The target is an OsmC-like protein from Acidobacteriota.

Target sequence, whose residues carry no prefix below: MTAIIVISLRVTAPGPADARVSVGRRQFSIGRPVEFDDASPHVAALEYALGAVGGEVVNGLREFARRRRLPIEAVEALVTGELQDGLAYLEVIGETGRPRIRRIAIKVFVASVDDRTTRVLFDEMIERLPLVSTLREALDLDIELVLTS

Starting antibody Fv, with the heavy (H:) and light (L:) chains each numbered sequentially: VH: DVQLQESGPSLVKPSQTLSLTCSVTGDSVSSGAWSWIRKFPGNRLEYMGYVARNGSPSYNPSLKSRISITRDTSKNQYYLDLNSVTTEDTATYYCANRYGEYWGQGTLVTVSA VL: DIVLTQSPATLSVTPGNSVSLSCRASQSIEIVLHWYQQKSHESPRLLIKYASIRASGIPSRFSGSGSGTDFTLSINSVETEDFGMYFCQQDLIFPFTFGGGTKLEIK

Computed backbone of the complex, before any changes:
């Protein structure tokens, strides 16, 4: 018997250029899905997706380390995504294809006092993170631990 | 203790398929991502592509219609197939893990009539 | 594709002296640049990752710096075992690409 936890949230369209996500009393906005406009006041859906999996890894490592009383001094990640058929997604005339993120790369930089223990913990954590586990079945999820000292 | 070793023919005729095998020891081929890289005469390196952890490949667009990278987790091997070779495909072929930490010793493949 | 231009093509040095090797990218690759050494009859060896982080087992006389488009590999007090080819590689945008290499040779 496997327990299932249900996560629910509400999405509304309060204006012409954004969606509003409500998670209990917490809220955030998702901006327009096209052009990745620097002038836009809102983060786009694809950017949130990259941030979610990157944040899961960063926060996961910090939490796993805390529970084992392993001191780590700093954690930072560089996250990139490769969108195939992005011109079809942006509706460029004559462009066809099926837009999808084919690859997400997460490069995790960790200042640690015990590199071997940190790597063992990182490997254990990665196998237990739900968004990581889900995405690695759907796309090329490339996660690298880079230890700095 | 990860080791990689290329194997396959050293001579291939034009228009044939170049097929190479990389044998991996000390790690599971299913737990990482694995690359093929070649070095042409004159020291030019080309990243040909890789097979991701989930088994899906990524190919350099310059080779996309000719290249196939696959793996066999039961044999702990991954493979390169390069179709319709020409003399311009003469190079030393390397297998390596995705992060460049471990490389095979390289195998020279000559394409000649 | 991102083009990496290495200079000089050949660098002659007397052991004990220090050298710097340049790699320039055609567009920003942030810090996602790696340096490899390749000696005759050997496979490439990872020296520096992410512009400035030495790979495991690499002597401290090797160091790297740079970000964006301009990157430098420095070798303090070159030793005879250091002679060979040096390649930079960008790892940000697929297809990943290598520079044309710098040959380090004895003067």
């Amino acid at each position: 018997m496997t327990a299932i936890i249900v996560i629910s949230l509400r999405v509304t369209a309060p204006g012409p250029a954004d969606a509003r996500v409500s998670v209990g009393r917490r809220q955030f906005s998702i901006g327009r899905p096209v052009e990745f406009d620097d002038a836009s006041p809102h983060v786009a859906a694809l950017e949130y997706a990259l941030g979610a999996v990157g944040g899961e890894v960063v926060n996961g490592l910090r939490e796993f380390a805390r529970r084992r009383r392993l001191p780590i001094e700093a954690v930072e990640a560089l996250v990139t995504g490769e969108l195939q058929d992005g011109l079809a997604y942006l509706e460029v005339i004559g462009e066809t294809g099926r837009p999808r993120i084919r690859r997400i790369a997460i490069k995790v930089f960790v200042a640690s006092v015990d590199d071997r223990t940190t790597r063992v913990l990182f490997d254990e954590m990665i196998e237990r993170l739900p968004l990581v586990s889900t995405l690695r079945e759907a796309l090329d999820l490339d996660i690298e631990l880079v230890l700095t000292s | 203790d990860v080791q990689l070793q290329e194997s396959g023919p050293s001579l291939v005729k034009p228009s044939q398929t170049l097929s190479l095998t990389c044998s991996v020891t000390g790690d599971s081929v299913s737990s990482g991502a694995w690359s093929w890289i070649r070095k042409f005469p004159g020291n030019r390196l080309e990243y040909m592509g890789y097979v991701a952890r989930n088994g899906s490949p990524s190919y350099n667009p310059s080779l996309k219609s000719r290249i196939s990278i696959t793996r066999d987790t039961s044999k702990n091997q991954y493979y390169l197939d390069l179709n319709s070779v020409t003399t311009e495909d003469t190079a030393t072929y390397y297998c390596a893990n995705r992060y460049g930490e471990y490389w095979g010793q390289g195998t020279l493949v000559t394409v000649s009539a | 594709d991102i083009v990496l231009t290495q200079s000089p093509a050949t660098l002659s040095v007397t052991p004990g002296n220090s050298v710097s090797l340049s790699c320039r990218a055609s567009q920003s690759i942030e810090i996602v640049l790696h340096w490899y050494q390749q000696k005759s009859h050997e496979s490439p060896r990872l020296l520096i990752k992410y512009a400035s982080i030495r790979a495991s087992g690499i002597p401290s006389r090797f160091s790297g710096s740079g970000s964006g488009t301009d990157f430098t590999l420095s070798i303090n007090s070159v030793e005879t075992e250091d002679f060979g080819m040096y390649f930079c590689q960008q790892d940000l945008i697929f297809p990943f690409t290598f520079g044309g290499g710098t040959k380090l040779e004895i003067k």

All structures and outcomes here are computed, and none of the statements about binding has been checked by experiment.

The first variant combines H:Y99F with L:D91N and is predicted to destabilize the complex severely. In the starting design, H:Tyr99 in CDR-H3 hydrogen-bonds to Asp142 and lies against both Asp142 and Glu144. L:Asp91 in CDR-L3 forms a salt bridge with Lys107, although it also sits near the like-charged Glu144. The substitutions remove a hydroxyl and a charge, and the variant cannot be placed reliably on the target. Either loss could be responsible.

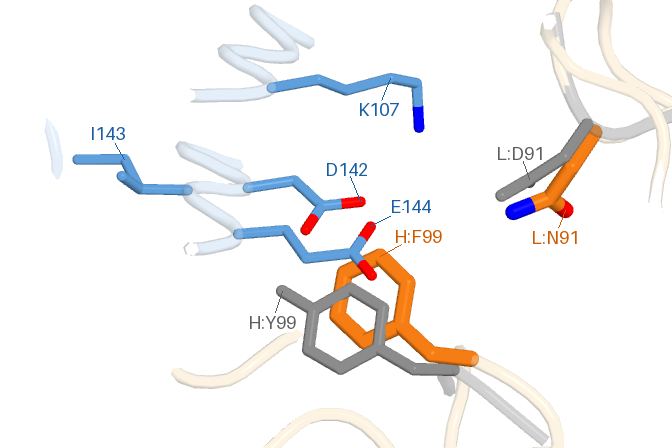
H:Y99F and L:D91N, overlaid on the earlier pose near Lys107, Asp142 and Glu144, with old side chains in gray, new ones in orange and target residues in blue. Each close-up shows one of several predicted models, with close polar atoms joined by dashes; a bond that most other predictions lack is treated as absent in the text.

Pairing H:Y50D with H:Y99Q is expected to hurt badly. H:Tyr50 in CDR-H2 hydrogen-bonds to Arg103 and Asp140 and rests against the latter. This variant strips two aromatic rings from the target's charged strands at once. No dependable binding pose emerges, and the result alone cannot say which ring matters more.

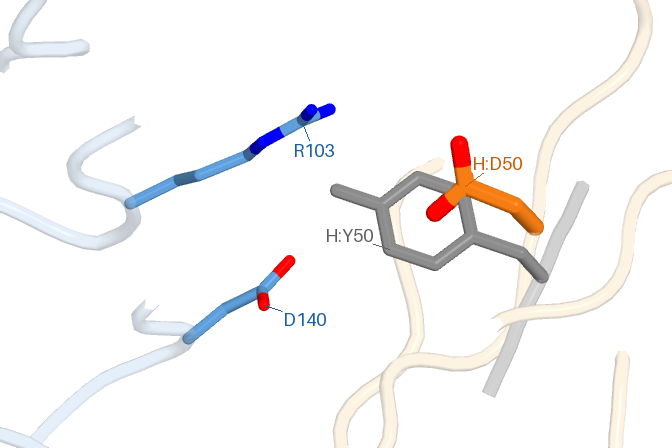
H:Y50D beside target Arg103 and Asp140.

With H:A52E and L:F96E, the prediction is a far less stable complex. H:Ala52 in CDR-H2 only grazes Asp140, as L:Phe96 in CDR-L3 does Arg103. The model finds no convincing placement for the variant. One glutamate may be repelled by Asp140, or the other may disturb the antibody's own packing by replacing a hydrophobic ring.

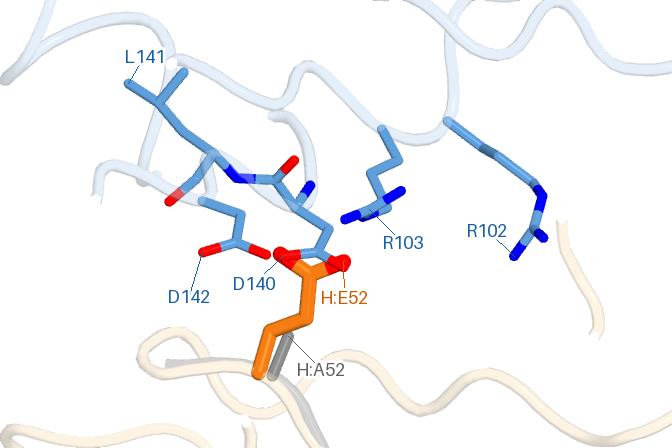
H:A52E, overlaid on the earlier pose near Arg102, Arg103, Asp140 and Asp142.

L:F94W is expected to make little difference. Both phenylalanine and tryptophan at this CDR-L3 position merely brush Glu82 and Arg102, so the larger ring finds no new surface to cover. The starting design remains the current lead.

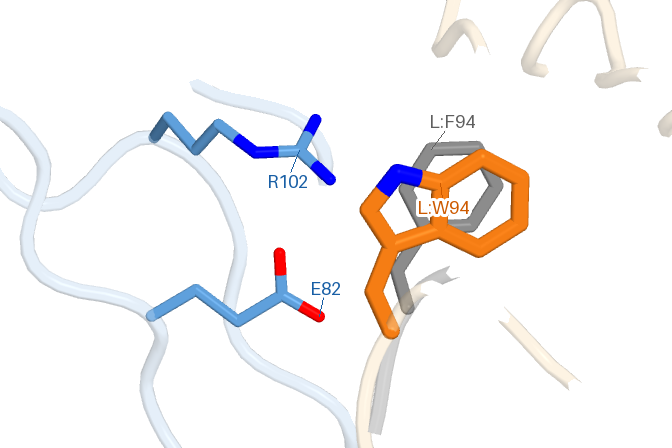
L:F94W near target Glu82 and Arg102.

Together, H:P57T and L:I53L are predicted to stabilize the complex. In CDR-H2, H:Pro57 has no lasting contact, whereas threonine just reaches Arg102. In CDR-L2, L:Ile53 skims Val146, Leu147 and Thr148, whereas leucine settles against Thr148. The gain could come from that closer fit or from freeing the heavy-chain backbone of proline's constraint. Both substitutions enter the current lead.

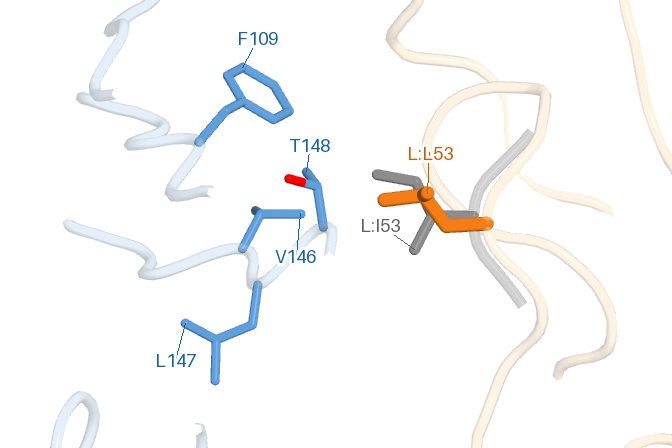
L:I53L beside target Phe109, Val146, Leu147 and Thr148.

H:S56K leaves predicted stability about where it was. H:Ser56 in CDR-H2 makes only glancing contact with Asp140, while lysine extends along Ala138 and Leu139. Elsewhere, H:Ser58 gains a hydrogen bond to Asp140 and L:Leu92 meets Leu78. These additions bring no clear benefit, and the lysine is not kept.

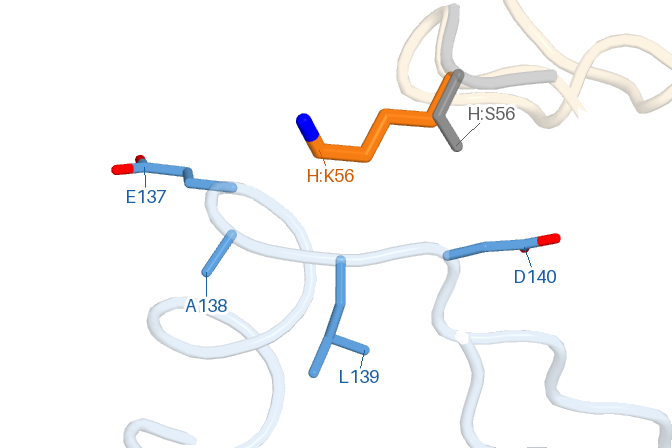
H:S56K beside target Glu137, Ala138, Leu139 and Asp140.

At the same position, H:S56F is expected to help. The ring covers Glu137, Ala138, Leu139 and Asp140, where a target helix runs through a loop into a strand. H:Ser58 again bonds to Asp140, H:Asn54 comes against Arg136, and H:Arg53 is no longer close to that arginine's like charge. Since lysine also reaches this patch, the advantage plausibly lies in a broad, rigid, uncharged side chain that is easier to bury. H:Phe56 joins the current lead.

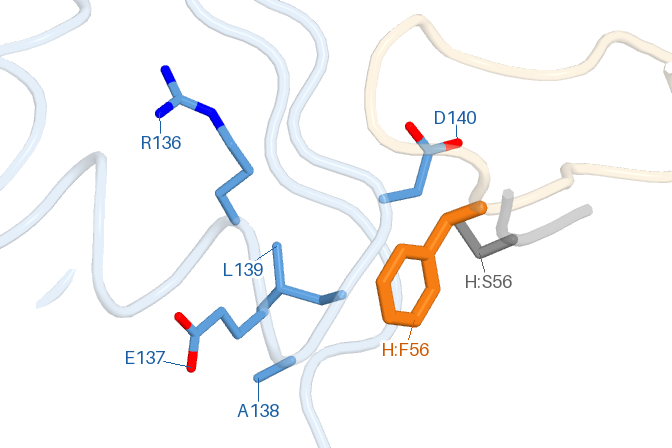
H:S56F with target residues Arg136 through Asp140.

The combination of H:S58Y and L:L53V is predicted to destabilize the complex strongly. H:Ser58 in CDR-H2 hydrogen-bonds to Asp140, and the tyrosine replacing it lies against Arg102 and Asp140 and bonds to their backbone. L:Val53 rests on Val146, which leucine only skims in this comparison. However, H:Phe56 loses contact with Glu137 and Asp140, and H:Asn54 with Arg136. Tyrosine may crowd the loop, but the valine cannot be ruled out as the cause.

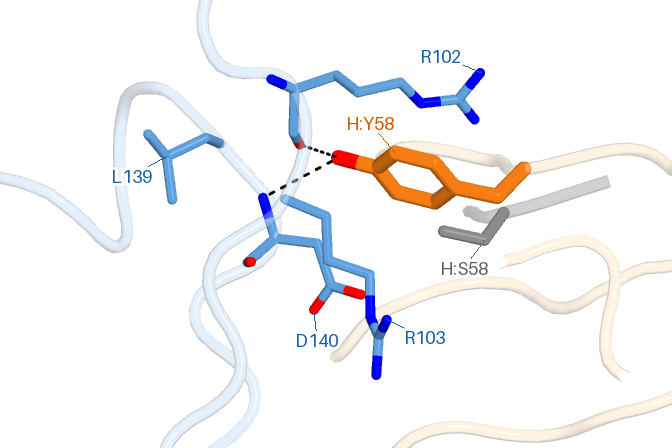
H:S58Y near target Arg102, Arg103, Leu139 and Asp140.

H:Y50D, now on its own, is expected neither to help nor to hurt. Tyrosine's hydrogen bonds to Arg103 and Asp140 give way to a salt bridge with Arg103, perhaps offset by repulsion from Asp140. This points to H:Y99Q as the likelier problem in the earlier pair, although the background has since changed. H:Phe56 loses the same contacts as in the previous variant, so that loss alone need not be costly. The current lead keeps its tyrosine.

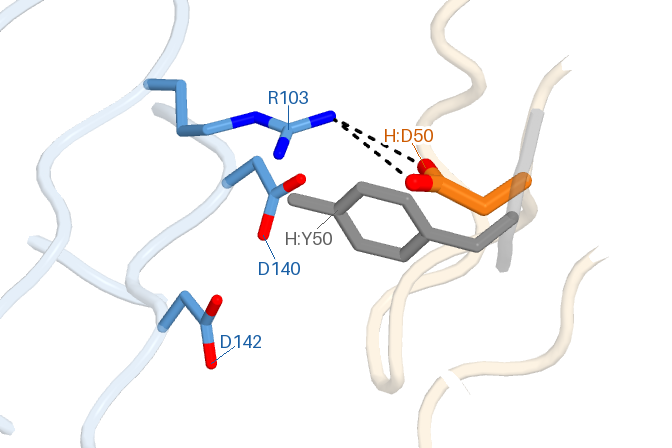
H:Y50D among target Arg103, Asp140 and Asp142.

A large loss of stability is predicted for H:R98G with L:Y50N. H:Arg98 in CDR-H3 forms a salt bridge with Asp142 despite the nearby positive charges of Arg103 and Lys107, and glycine makes no lasting contact. L:Tyr50 in CDR-L2 hydrogen-bonds to Lys107 and Glu144 while lying across both of them, Phe109 and Val146. Asparagine retains only the Phe109 contact. A new salt bridge from L:Lys49 to Glu144 does not make up the difference, and the damage cannot be divided between the two substitutions.

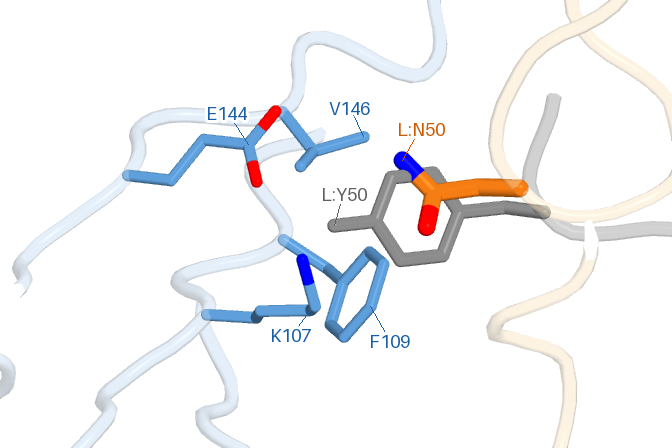
L:Y50N facing target Lys107, Phe109, Glu144 and Val146.

H:G100L together with L:I31M is expected to help. Position H:100 in CDR-H3 stays clear of the target with either residue, and L:Met31 in CDR-L1 sits against Phe109 as isoleucine did. The contacts do not explain the gain. Leucine might steady its loop, or the flexible methionine might fit the aromatic ring better. Both are carried into the current lead.

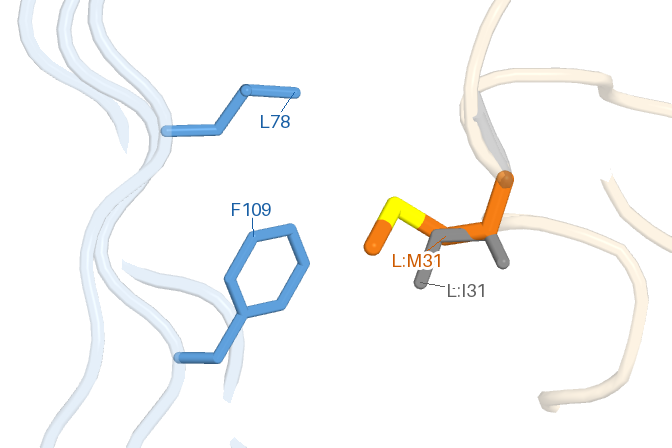
L:I31M near target Leu78 and Phe109.

The pair H:S30T and H:G32N has little predicted effect on stability. Neither CDR-H1 position engages the target before or after, so the added polar bulk has no partner there. The pair is set aside.

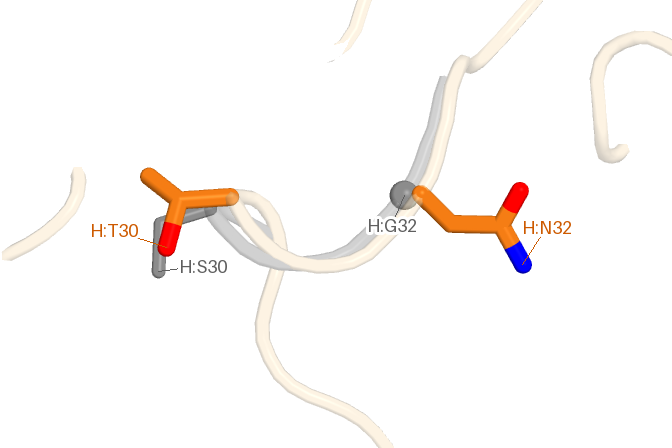
H:S30T and H:G32N, with no target residue close enough to draw.

H:V29I is expected to be neutral. It adds one carbon to a hydrophobic CDR-H1 side chain that remains out of the target's reach, and it is not adopted.

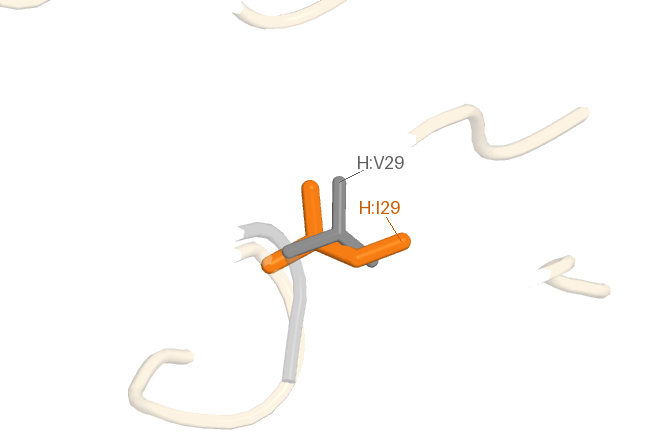
H:V29I, with no target residue near enough to show.

For L:E30D, predicted stability is essentially unchanged. L:Glu30 in CDR-L1 leans on Leu78, and the shorter aspartate only grazes it. That contact appears to contribute little, and the glutamate stays.

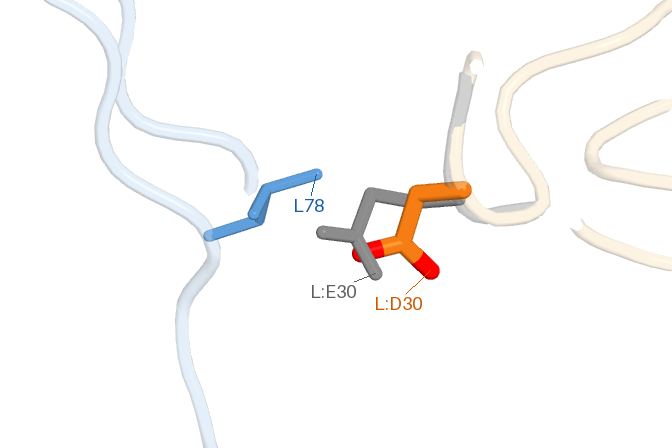
L:E30D beside target Leu78.

H:A33S brings no appreciable change to the predicted complex. Neither alanine nor serine at this CDR-H1 position holds a contact with the target. H:Phe56 picks up contact with Glu137 without evident benefit, and the current lead stands.

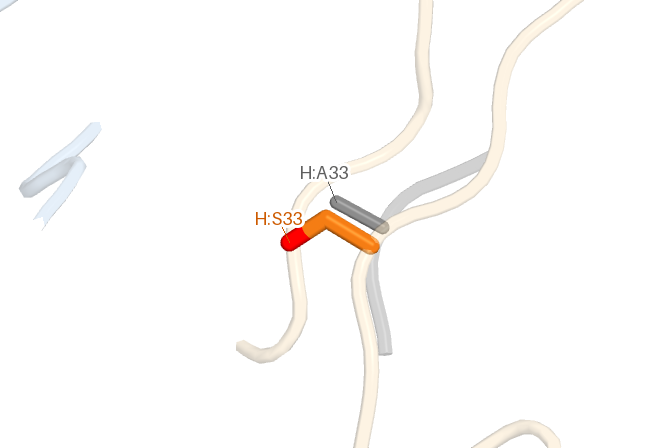
H:A33S, with no target residue in drawing range.

H:Y50R is expected to hurt substantially. In place of tyrosine's hydrogen bonds, arginine forms salt bridges with Asp140 and Asp142, but it also brings a positive charge close to Arg103. Meanwhile H:Tyr99 loses its hydrogen bond to Asp142, and H:Ser58 its bond to Arg102. Aspartate is tolerated here despite its own like-charge neighbor, so repulsion alone is an incomplete explanation. The long arginine probably also competes for Asp142 and disturbs the surrounding bonds.

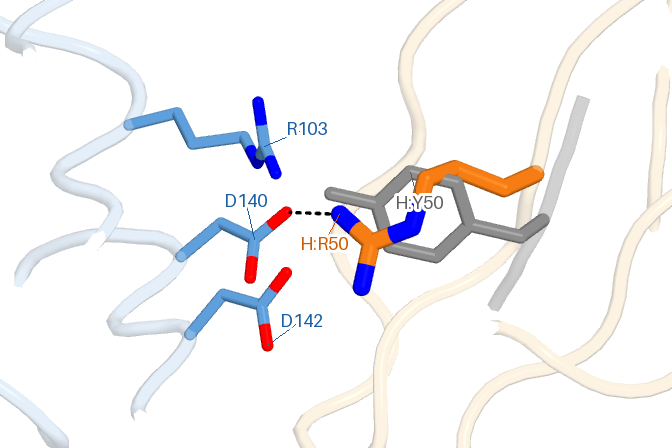
H:Y50R among target Arg103, Asp140 and Asp142.

Combining H:R98W with H:Y99T is predicted to destabilize the complex greatly. Tryptophan lies against Asp142 and Glu144 but cannot replace arginine's salt bridge. Threonine hardly reaches Glu144 and loses tyrosine's hydrogen bond to Asp142. Although their separate shares are unknown, the result suggests that covering these carboxylates with a ring is no substitute for giving them polar partners.

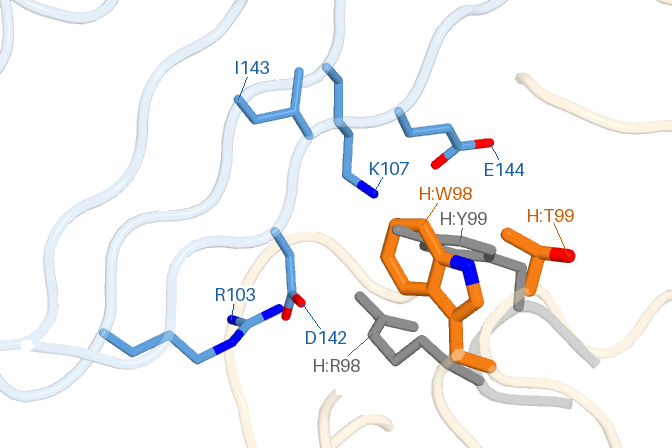
H:R98W and H:Y99T near target Arg103, Lys107, Asp142 and Glu144.

The best design overall carries H:S56F, H:P57T, H:G100L, L:I31M and L:I53L. It is predicted to form a much more stable complex than the starting design, though confidence in its modelled interface is only moderate.

Final sequence: VH: DVQLQESGPSLVKPSQTLSLTCSVTGDSVSSGAWSWIRKFPGNRLEYMGYVARNGFTSYNPSLKSRISITRDTSKNQYYLDLNSVTTEDTATYYCANRYLEYWGQGTLVTVSA VL: DIVLTQSPATLSVTPGNSVSLSCRASQSIEMVLHWYQQKSHESPRLLIKYASLRASGIPSRFSGSGSGTDFTLSINSVETEDFGMYFCQQDLIFPFTFGGGTKLEIK

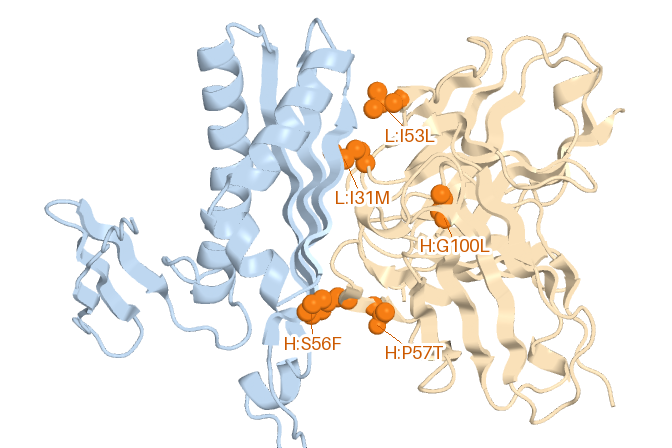
The final complex, with the target in pale blue, the antibody in pale orange and the side chains that differ from the start as orange spheres.

The predictions favor a binder that meets this target's charged strands with well-placed polar partners. H:Arg98 and H:Tyr99 serve Asp142, L:Tyr50 bridges Lys107 and Glu144, and L:Asp91 pairs with Lys107. Every variant that alters one of these four fares much worse, though always with a second substitution present. In CDR-H2, the predictions favor tyrosine or aspartate at H:50 facing Arg103, and retain a small serine at H:58 bonded to Arg102 and Asp140. H:Arg53 adds a salt bridge to Glu127, and H:Asn54 bonds to the target's backbone.

Around this polar center, the favored side chains are hydrophobic. The clearest case is phenylalanine at H:56 over Ala138 and Leu139. Methionine at L:31 against Phe109 and leucine at L:53 each arrive with a partner substitution, so their individual worth is less certain. The predictions argue against arginine at H:50, against removing the partners of Asp142 and Lys107, and, more tentatively, against bulk at H:58 or acidic residues at H:52 and L:96. The small changes tried in CDR-H1, away from the target, offer no expected gain.